# Nanobody mutations at a predicted interface with CsgC

The target is the curli assembly protein CsgC from Enterobacteriaceae.

Target sequence: MYTMVLLAALSNQIVFDAQQQGSVWTVVPQVLLAQDCECQIQVEAVRKGSSGNSNTRQRSQAHIKGNAPFQVSRLAINVEPGDDLIIKVSVSDGKTVNLTQQWSPPGTL

Starting nanobody, numbered sequentially along the chain: QVQLQESGGGLVQAGGSLRLSCAASGSISDGNLMGWYRQAPGKQREFVAISLRRIIDYAGSVKGRFTISRDNAKNTVYLQMNSLEPEDTAVYYCNVQLGGREYWGQGTQVTVSA

Predicted structure:
Amino acid sequence: MYTMVLLAALSNQIVFDAQQQGSVWTVVPQVLLAQDCECQIQVEAVRKGSSGNSNTRQRSQAHIKGNAPFQVSRLAINVEPGDDLIIKVSVSDGKTVNLTQQWSPPGTL
Amino acid sequence: QVQLQESGGGLVQAGGSLRLSCAASGSISDGNLMGWYRQAPGKQREFVAISLRRIIDYAGSVKGRFTISRDNAKNTVYLQMNSLEPEDTAVYYCNVQLGGREYWGQGTQVTVSA
């Protein structure tokens, strides 16, 4: 009993695989769930800066297999010095799965 | 290693207010994403509010009632919670992204009674 509960208690999570090349950030959000899910996924990218502001939002349905990383999308975003960028990903099945995680480019200390 | 320490939680009647604080052990700036999340018993952690310089956003269920703010000189982020409802009962967690890493506090309990 406890051994099975411990194995099933791996946290559901959203992680961001991000790489920078010049001013362009390539960001790949990945979802890891402990169980299979028919989930709605929302990806929102908010950028504010000197070149203007943008807010994009995409919503999709996905069959997410448990215990395997699910690649949501691949975003390539130009970020100039002084720009603010947040990528927000939400994953929900309307029942027990309800995750939201944000990512921004590393800032200066 | 950054450590976050939340405070300001407690028991409050519906309609009341609380102000949460989250102090960071390291230097943070406006360029570091900070936010608040909450987790009610038996539920997954959910988004409440985030702040990154010119970007401030809230969960729909708290818009107009909660306000995130920062005091960067004190390495502290705040959550002003007004018009509290029993459904706001949860452990509230602070989050910061710094140096490509994500840090979480240990949480502060907020309980709203009818």

All structures and outcomes below are computed, and none has been confirmed by experiment.

## CDR3 beside target Q101

The first trial introduces E102H in the binder's CDR3, where the glutamate hydrogen-bonds to target Q101. The calculation favors the mutation, and it enters the parent sequence, the running best against which each trial is compared. H102 packs against target Q101 and hydrogen-bonds to the backbone of target Q102. A ring offering both surface and a hydrogen bond probably suits this strand, even though binder Q44 and Q97 give up contacts.

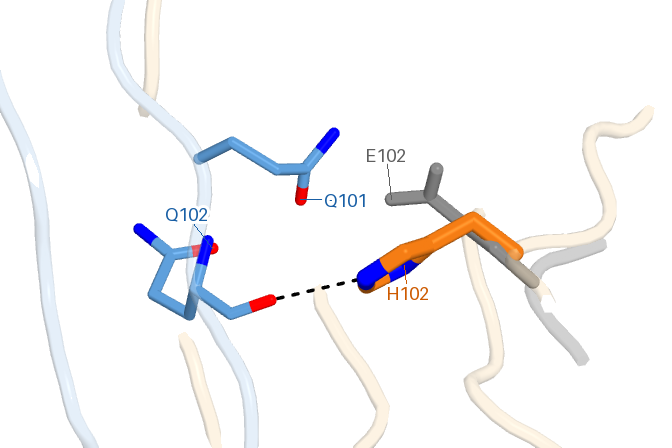
E102H beside target Q101 and Q102, with the old side chain gray, the new one orange and target residues blue. Dashes in these pictures mark polar contacts in a single prediction; the text goes by what most predictions agree on, which may be fewer bonds.

## The loops around target D84 and I86

I55Y replaces a CDR2 isoleucine that lies against target V46, K48, D84, L85 and I86. It is disfavored. Of these partners, tyrosine keeps only V46 and I86, and binder R54 loses its backbone hydrogen bonds to target K48 and D84. In this parent sequence, the larger ring seems to disturb the loop's fit.

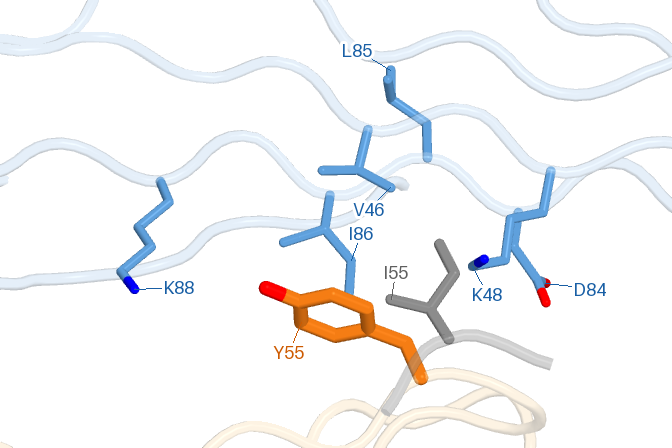
I55Y with target V46, K48, D84, L85, I86 and K88.

L33A shortens a CDR1 leucine that contacts target I86, Q102 and W103. The calculation is essentially indifferent, and leucine stays. Alanine only grazes target S104, so the leucine's packing appears dispensable at this stage.

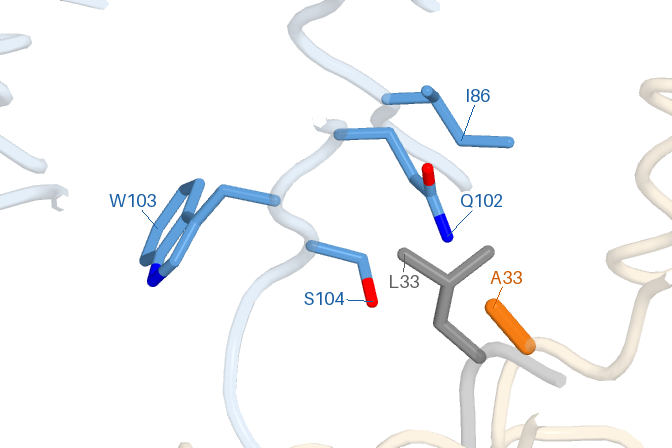
L33A with target I86, Q102, W103 and S104.

R54K changes a CDR2 arginine that forms a salt bridge with target D84 and a hydrogen bond to the backbone of target G82, alongside other contacts with K48 and D84. Lysine is disfavored. It preserves the backbone hydrogen bonds and the packing on target K48 but loses the salt bridge and the G82 bond. Positive charge alone apparently cannot replace arginine's broad guanidinium group.

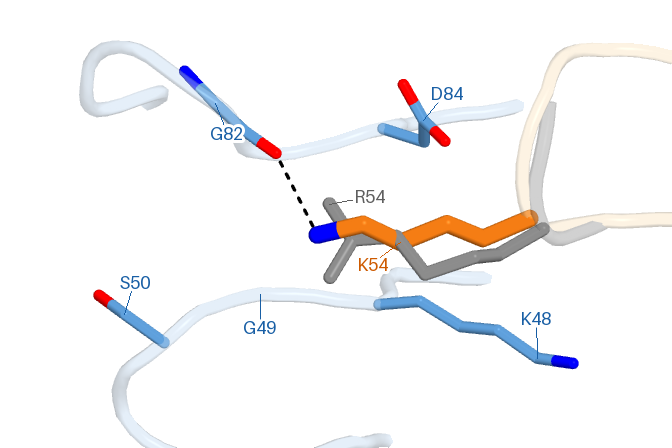
R54K near target K48, G82 and D84.

G100Y adds a ring at a CDR3 glycine that only brushes target P106. The calculation disfavors it. Tyrosine does reach target W25 and P106, so the contacts do not explain the result; the loop may need glycine's flexibility.

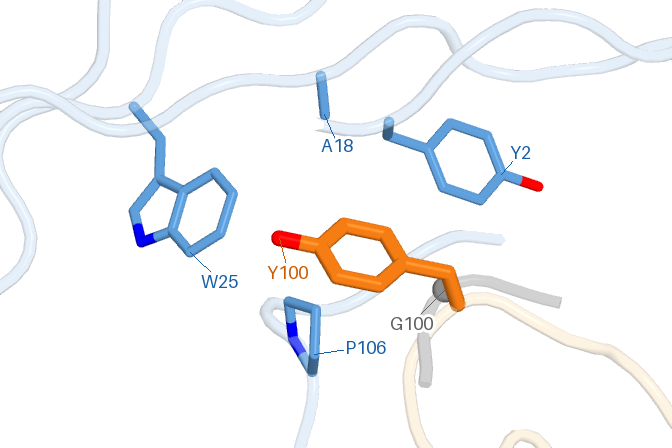
G100Y near target W25 and P106.

L52M alters a CDR2 leucine whose packing partner is target I86. This mutation is favored and joins H102 in the parent sequence. Methionine retains that contact and extends to target D84, L85 and S104. Its longer, unbranched side chain probably follows this surface more closely.

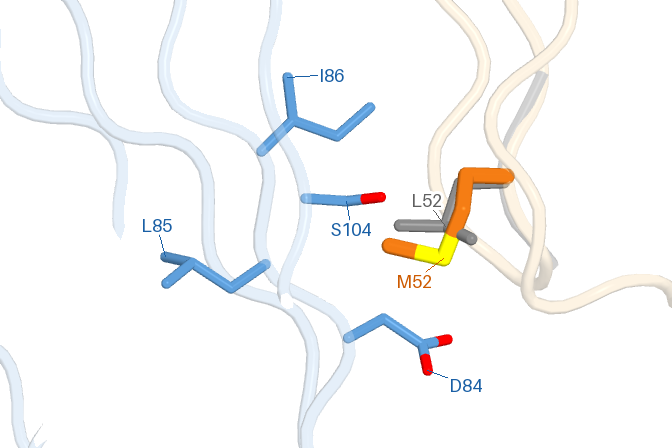
L52M with target D84, L85, I86 and S104.

L33S returns to the CDR1 leucine, which now rests on target I86, Q102, W103 and S104. Serine is strongly disfavored. It makes only glancing contact with target Q102 and S104, while binder Y37 loses its hydrogen bond to target Q102 and binder R54 its salt bridge. Because alanine was tolerated, lost bulk is an incomplete explanation. Polarity may be costly here, or the leucine may matter more with M52 present.

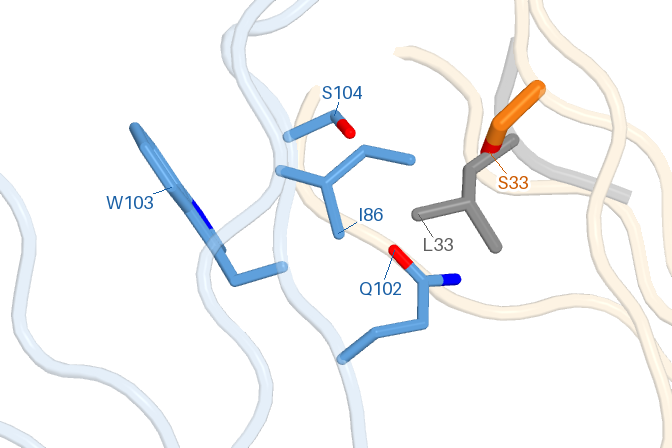
L33S with target I86, Q102, W103 and S104.

I55Q puts an amide in place of the CDR2 isoleucine, still seated on target V46, K48, D84, L85 and I86. The calculation disfavors the change. Glutamine hydrogen-bonds to the backbones of target V46 and D84, but packing by binder F47, M52 and R54 is reduced. The new bonds may not repay the cost of placing a polar group against valine and isoleucine.

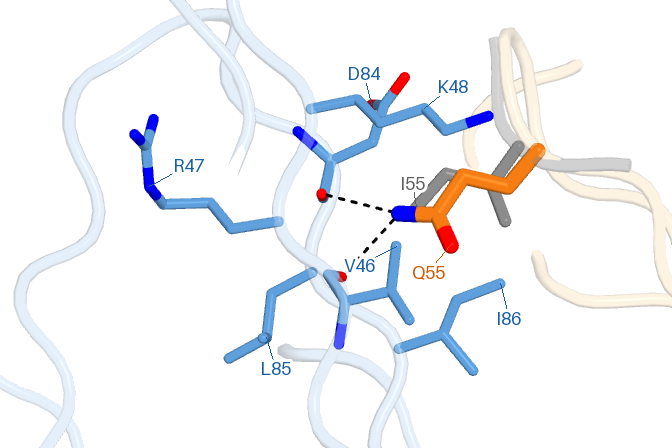
I55Q with target V46, K48, D84, L85 and I86.

L33R brings a long, charged side chain to the CDR1 leucine's site on target I86, Q102, W103 and S104. It is strongly disfavored. Arginine hydrogen-bonds to target Q102 and touches S104, but the binder shifts and its F47, I50 and R53 lose packing. Together with serine, this suggests a site that accommodates nonpolar side chains more readily than polar ones.

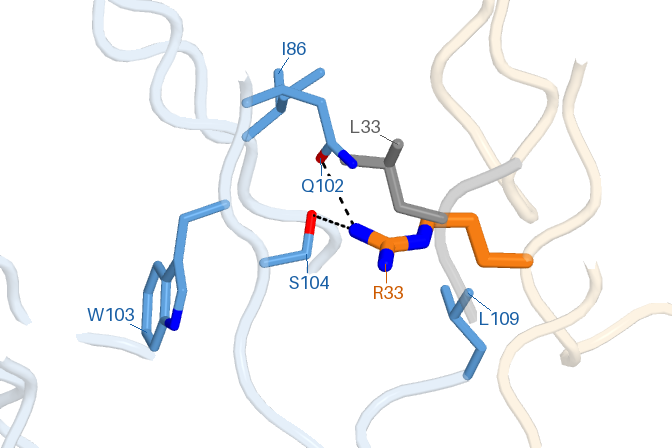
L33R near target I86, Q102, W103 and S104.

I55Y is tried again with M52 present, replacing the same isoleucine contacts with target V46, K48, D84, L85 and I86. This time the calculation favors it, and Y55 is carried forward. The ring packs against target I86 and Q102. Binder D57 gains a hydrogen bond to target Q102 and packing on K88, while binder Y37 switches from target Q102 to the backbone of T100. The two parents differ only at position 52, so methionine presumably permits an arrangement that suits the ring.

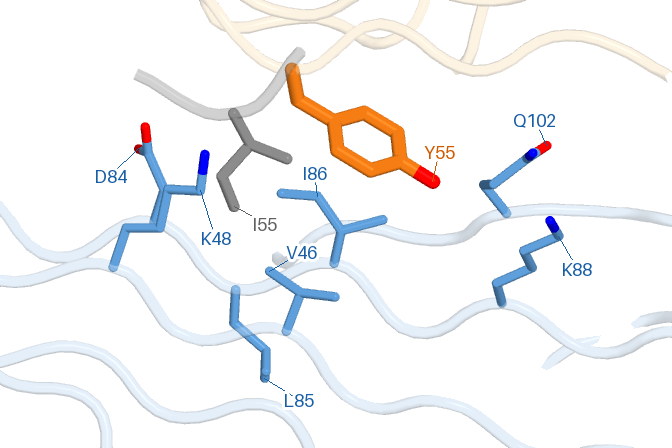
I55Y with target V46, K48, I86, K88 and Q102.

## The loops around target Q102 and W103

Q97N removes one methylene from a CDR3 glutamine that packs against target W103 and hydrogen-bonds to the backbone of target S104. The mutation is strongly disfavored, and the model cannot place the binder reliably. The shorter amide may fail to reach the backbone, although there is no dependable structure to show this.

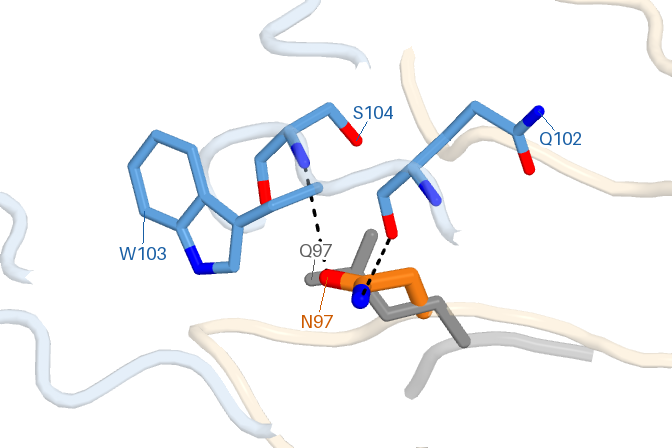
Q97N near target Q102, W103 and S104.

Y55L exchanges the CDR2 ring on target I86 and Q102 for an aliphatic side chain. The calculation strongly disfavors leucine. It contacts target K48, D84, L85 and I86, much as isoleucine did, but the binder moves, losing the bonds from its Y37 to target T100 and its D57 to target Q102. Nonpolar character alone seems insufficient to hold the arrangement seen with tyrosine.

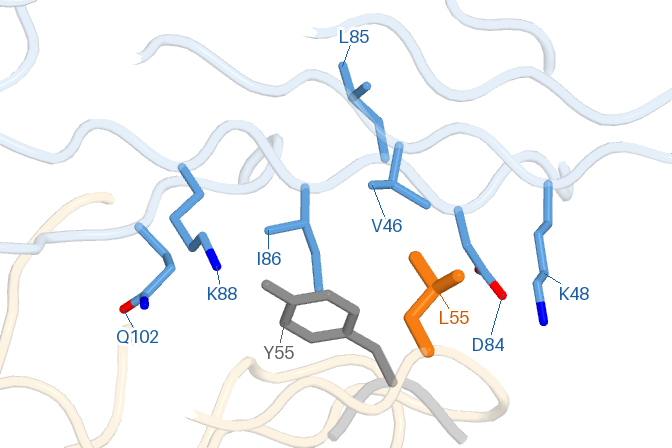
Y55L with target K48, D84, L85, I86 and Q102.

S27A changes a CDR1 serine that has no persistent contact with the target. The outcome is neutral, and serine is retained. Alanine makes no lasting contact either, as expected for a position outside the interface.

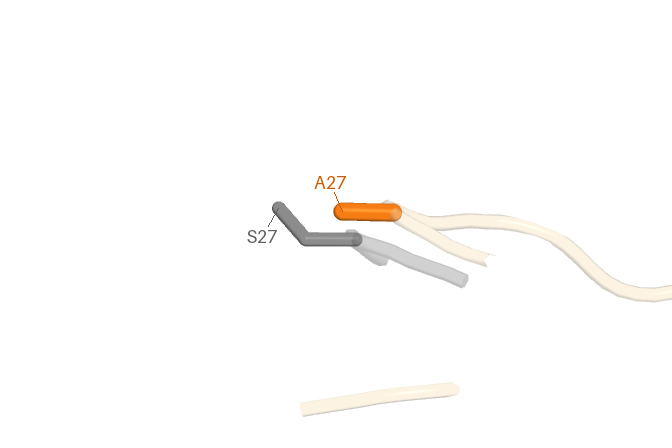
S27A, with no target residue close enough to be drawn.

N95M replaces a CDR3 asparagine in marginal contact with target Q101. Methionine is favored and becomes part of the parent sequence. Its own contact remains marginal, but binder H102 now packs against target F16, while binder D57 loses its packing on target K88. The benefit may be indirect, arising from how CDR3 is positioned.

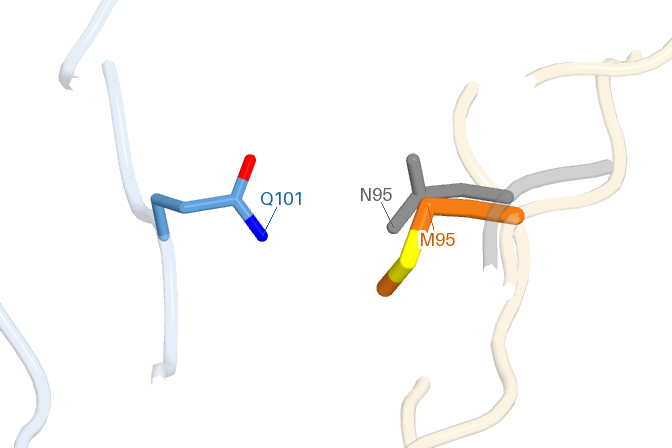
N95M beside target Q101.

D57Q removes the charge from a CDR2 aspartate that forms a salt bridge with target K88 and a hydrogen bond to target Q102. It is strongly disfavored, and no reliable binding arrangement emerges. Glutamine is longer and cannot form the salt bridge, which suggests that the short acidic side chain helps anchor the binder.

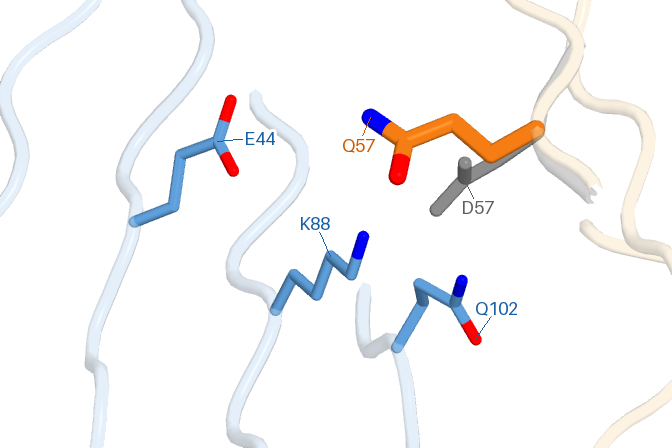
D57Q laid onto the parent's pose, near target E44, K88 and Q102.

Q97F substitutes an aromatic ring for the CDR3 glutamine that engages target W103 and the S104 backbone. The calculation strongly disfavors this mutation. The binder adopts a different pose, with the ring against target Q40, S90 and S92. Phenylalanine has no side-chain hydrogen-bonding group, so this result and that of asparagine point to a need for both glutamine's amide and its length.

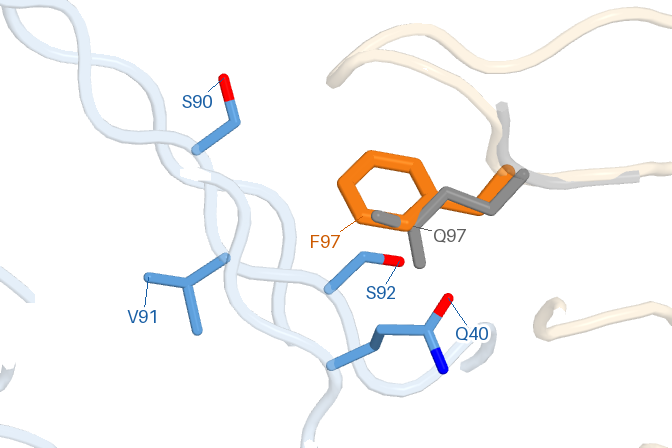
Q97F near target Q40, S90 and S92, with the parent laid onto the variant's pose.

Y55K places a flexible, charged chain where the CDR2 tyrosine now touches target K48, I86 and Q102. Lysine is strongly disfavored. It retains the contacts with target K48 and I86, but both it and binder D57 lose target Q102. As with leucine, losing the ring appears to weaken that region, and nearby target K48 may also repel the added charge.

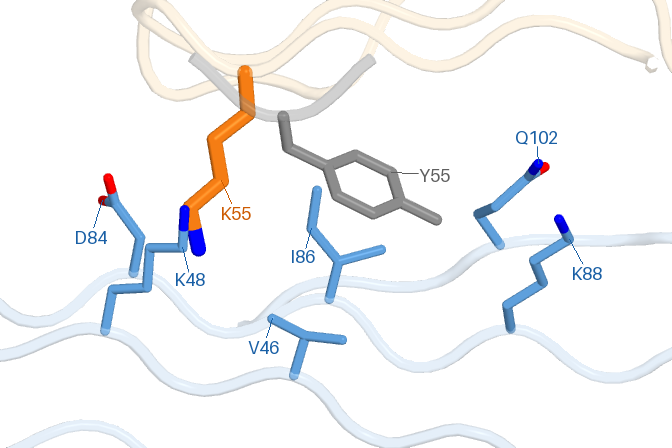
Y55K with target K48, I86, K88 and Q102.

## The complete interface

The best design carries L52M, I55Y, N95M and E102H. The calculation strongly favors it over the starting nanobody and predicts its interface with confidence.

Final sequence: QVQLQESGGGLVQAGGSLRLSCAASGSISDGNLMGWYRQAPGKQREFVAISMRRYIDYAGSVKGRFTISRDNAKNTVYLQMNSLEPEDTAVYYCMVQLGGRHYWGQGTQVTVSA

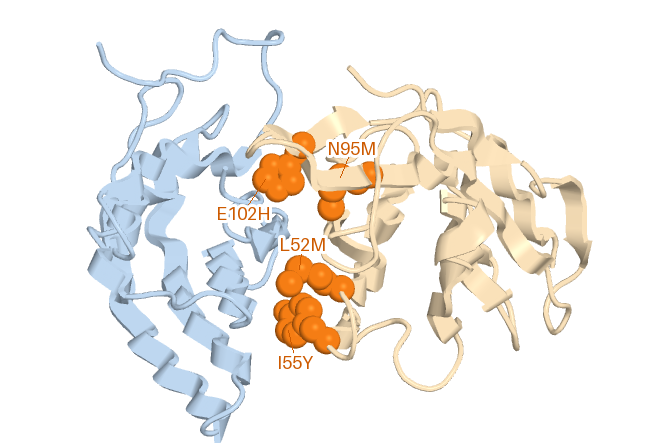
The final complex, with the target pale blue, the binder pale orange and side chains that differ from the start as orange spheres.

The predictions favor a binder that covers target I86 and the stretch from Q101 to S104 with closely fitted side chains. In CDR2, this means methionine at 52 and tyrosine at 55, the latter favored only once the methionine is present. Binder L33, F47 and I50 add nonpolar packing around target Q102. In CDR3, the preferred residues are glutamine at 97 for target W103 and the S104 backbone, histidine at 102 for target F16, Q101 and Q102, and methionine at 95, probably as indirect support.

Complementary charges flank this packing, with binder D57 paired with target K88 and binder R53 with target D84. Arginine is also preferred to lysine at binder position 54, although it is not among the final design's main contacts.

The predictions argue against serine or arginine at binder position 33, glutamine, leucine or lysine at 55, glutamine at 57, asparagine or phenylalanine at 97, and tyrosine at 100. New contacts alone are a poor guide on this target: the mutated residue's effect on its neighbors often appears to matter as much.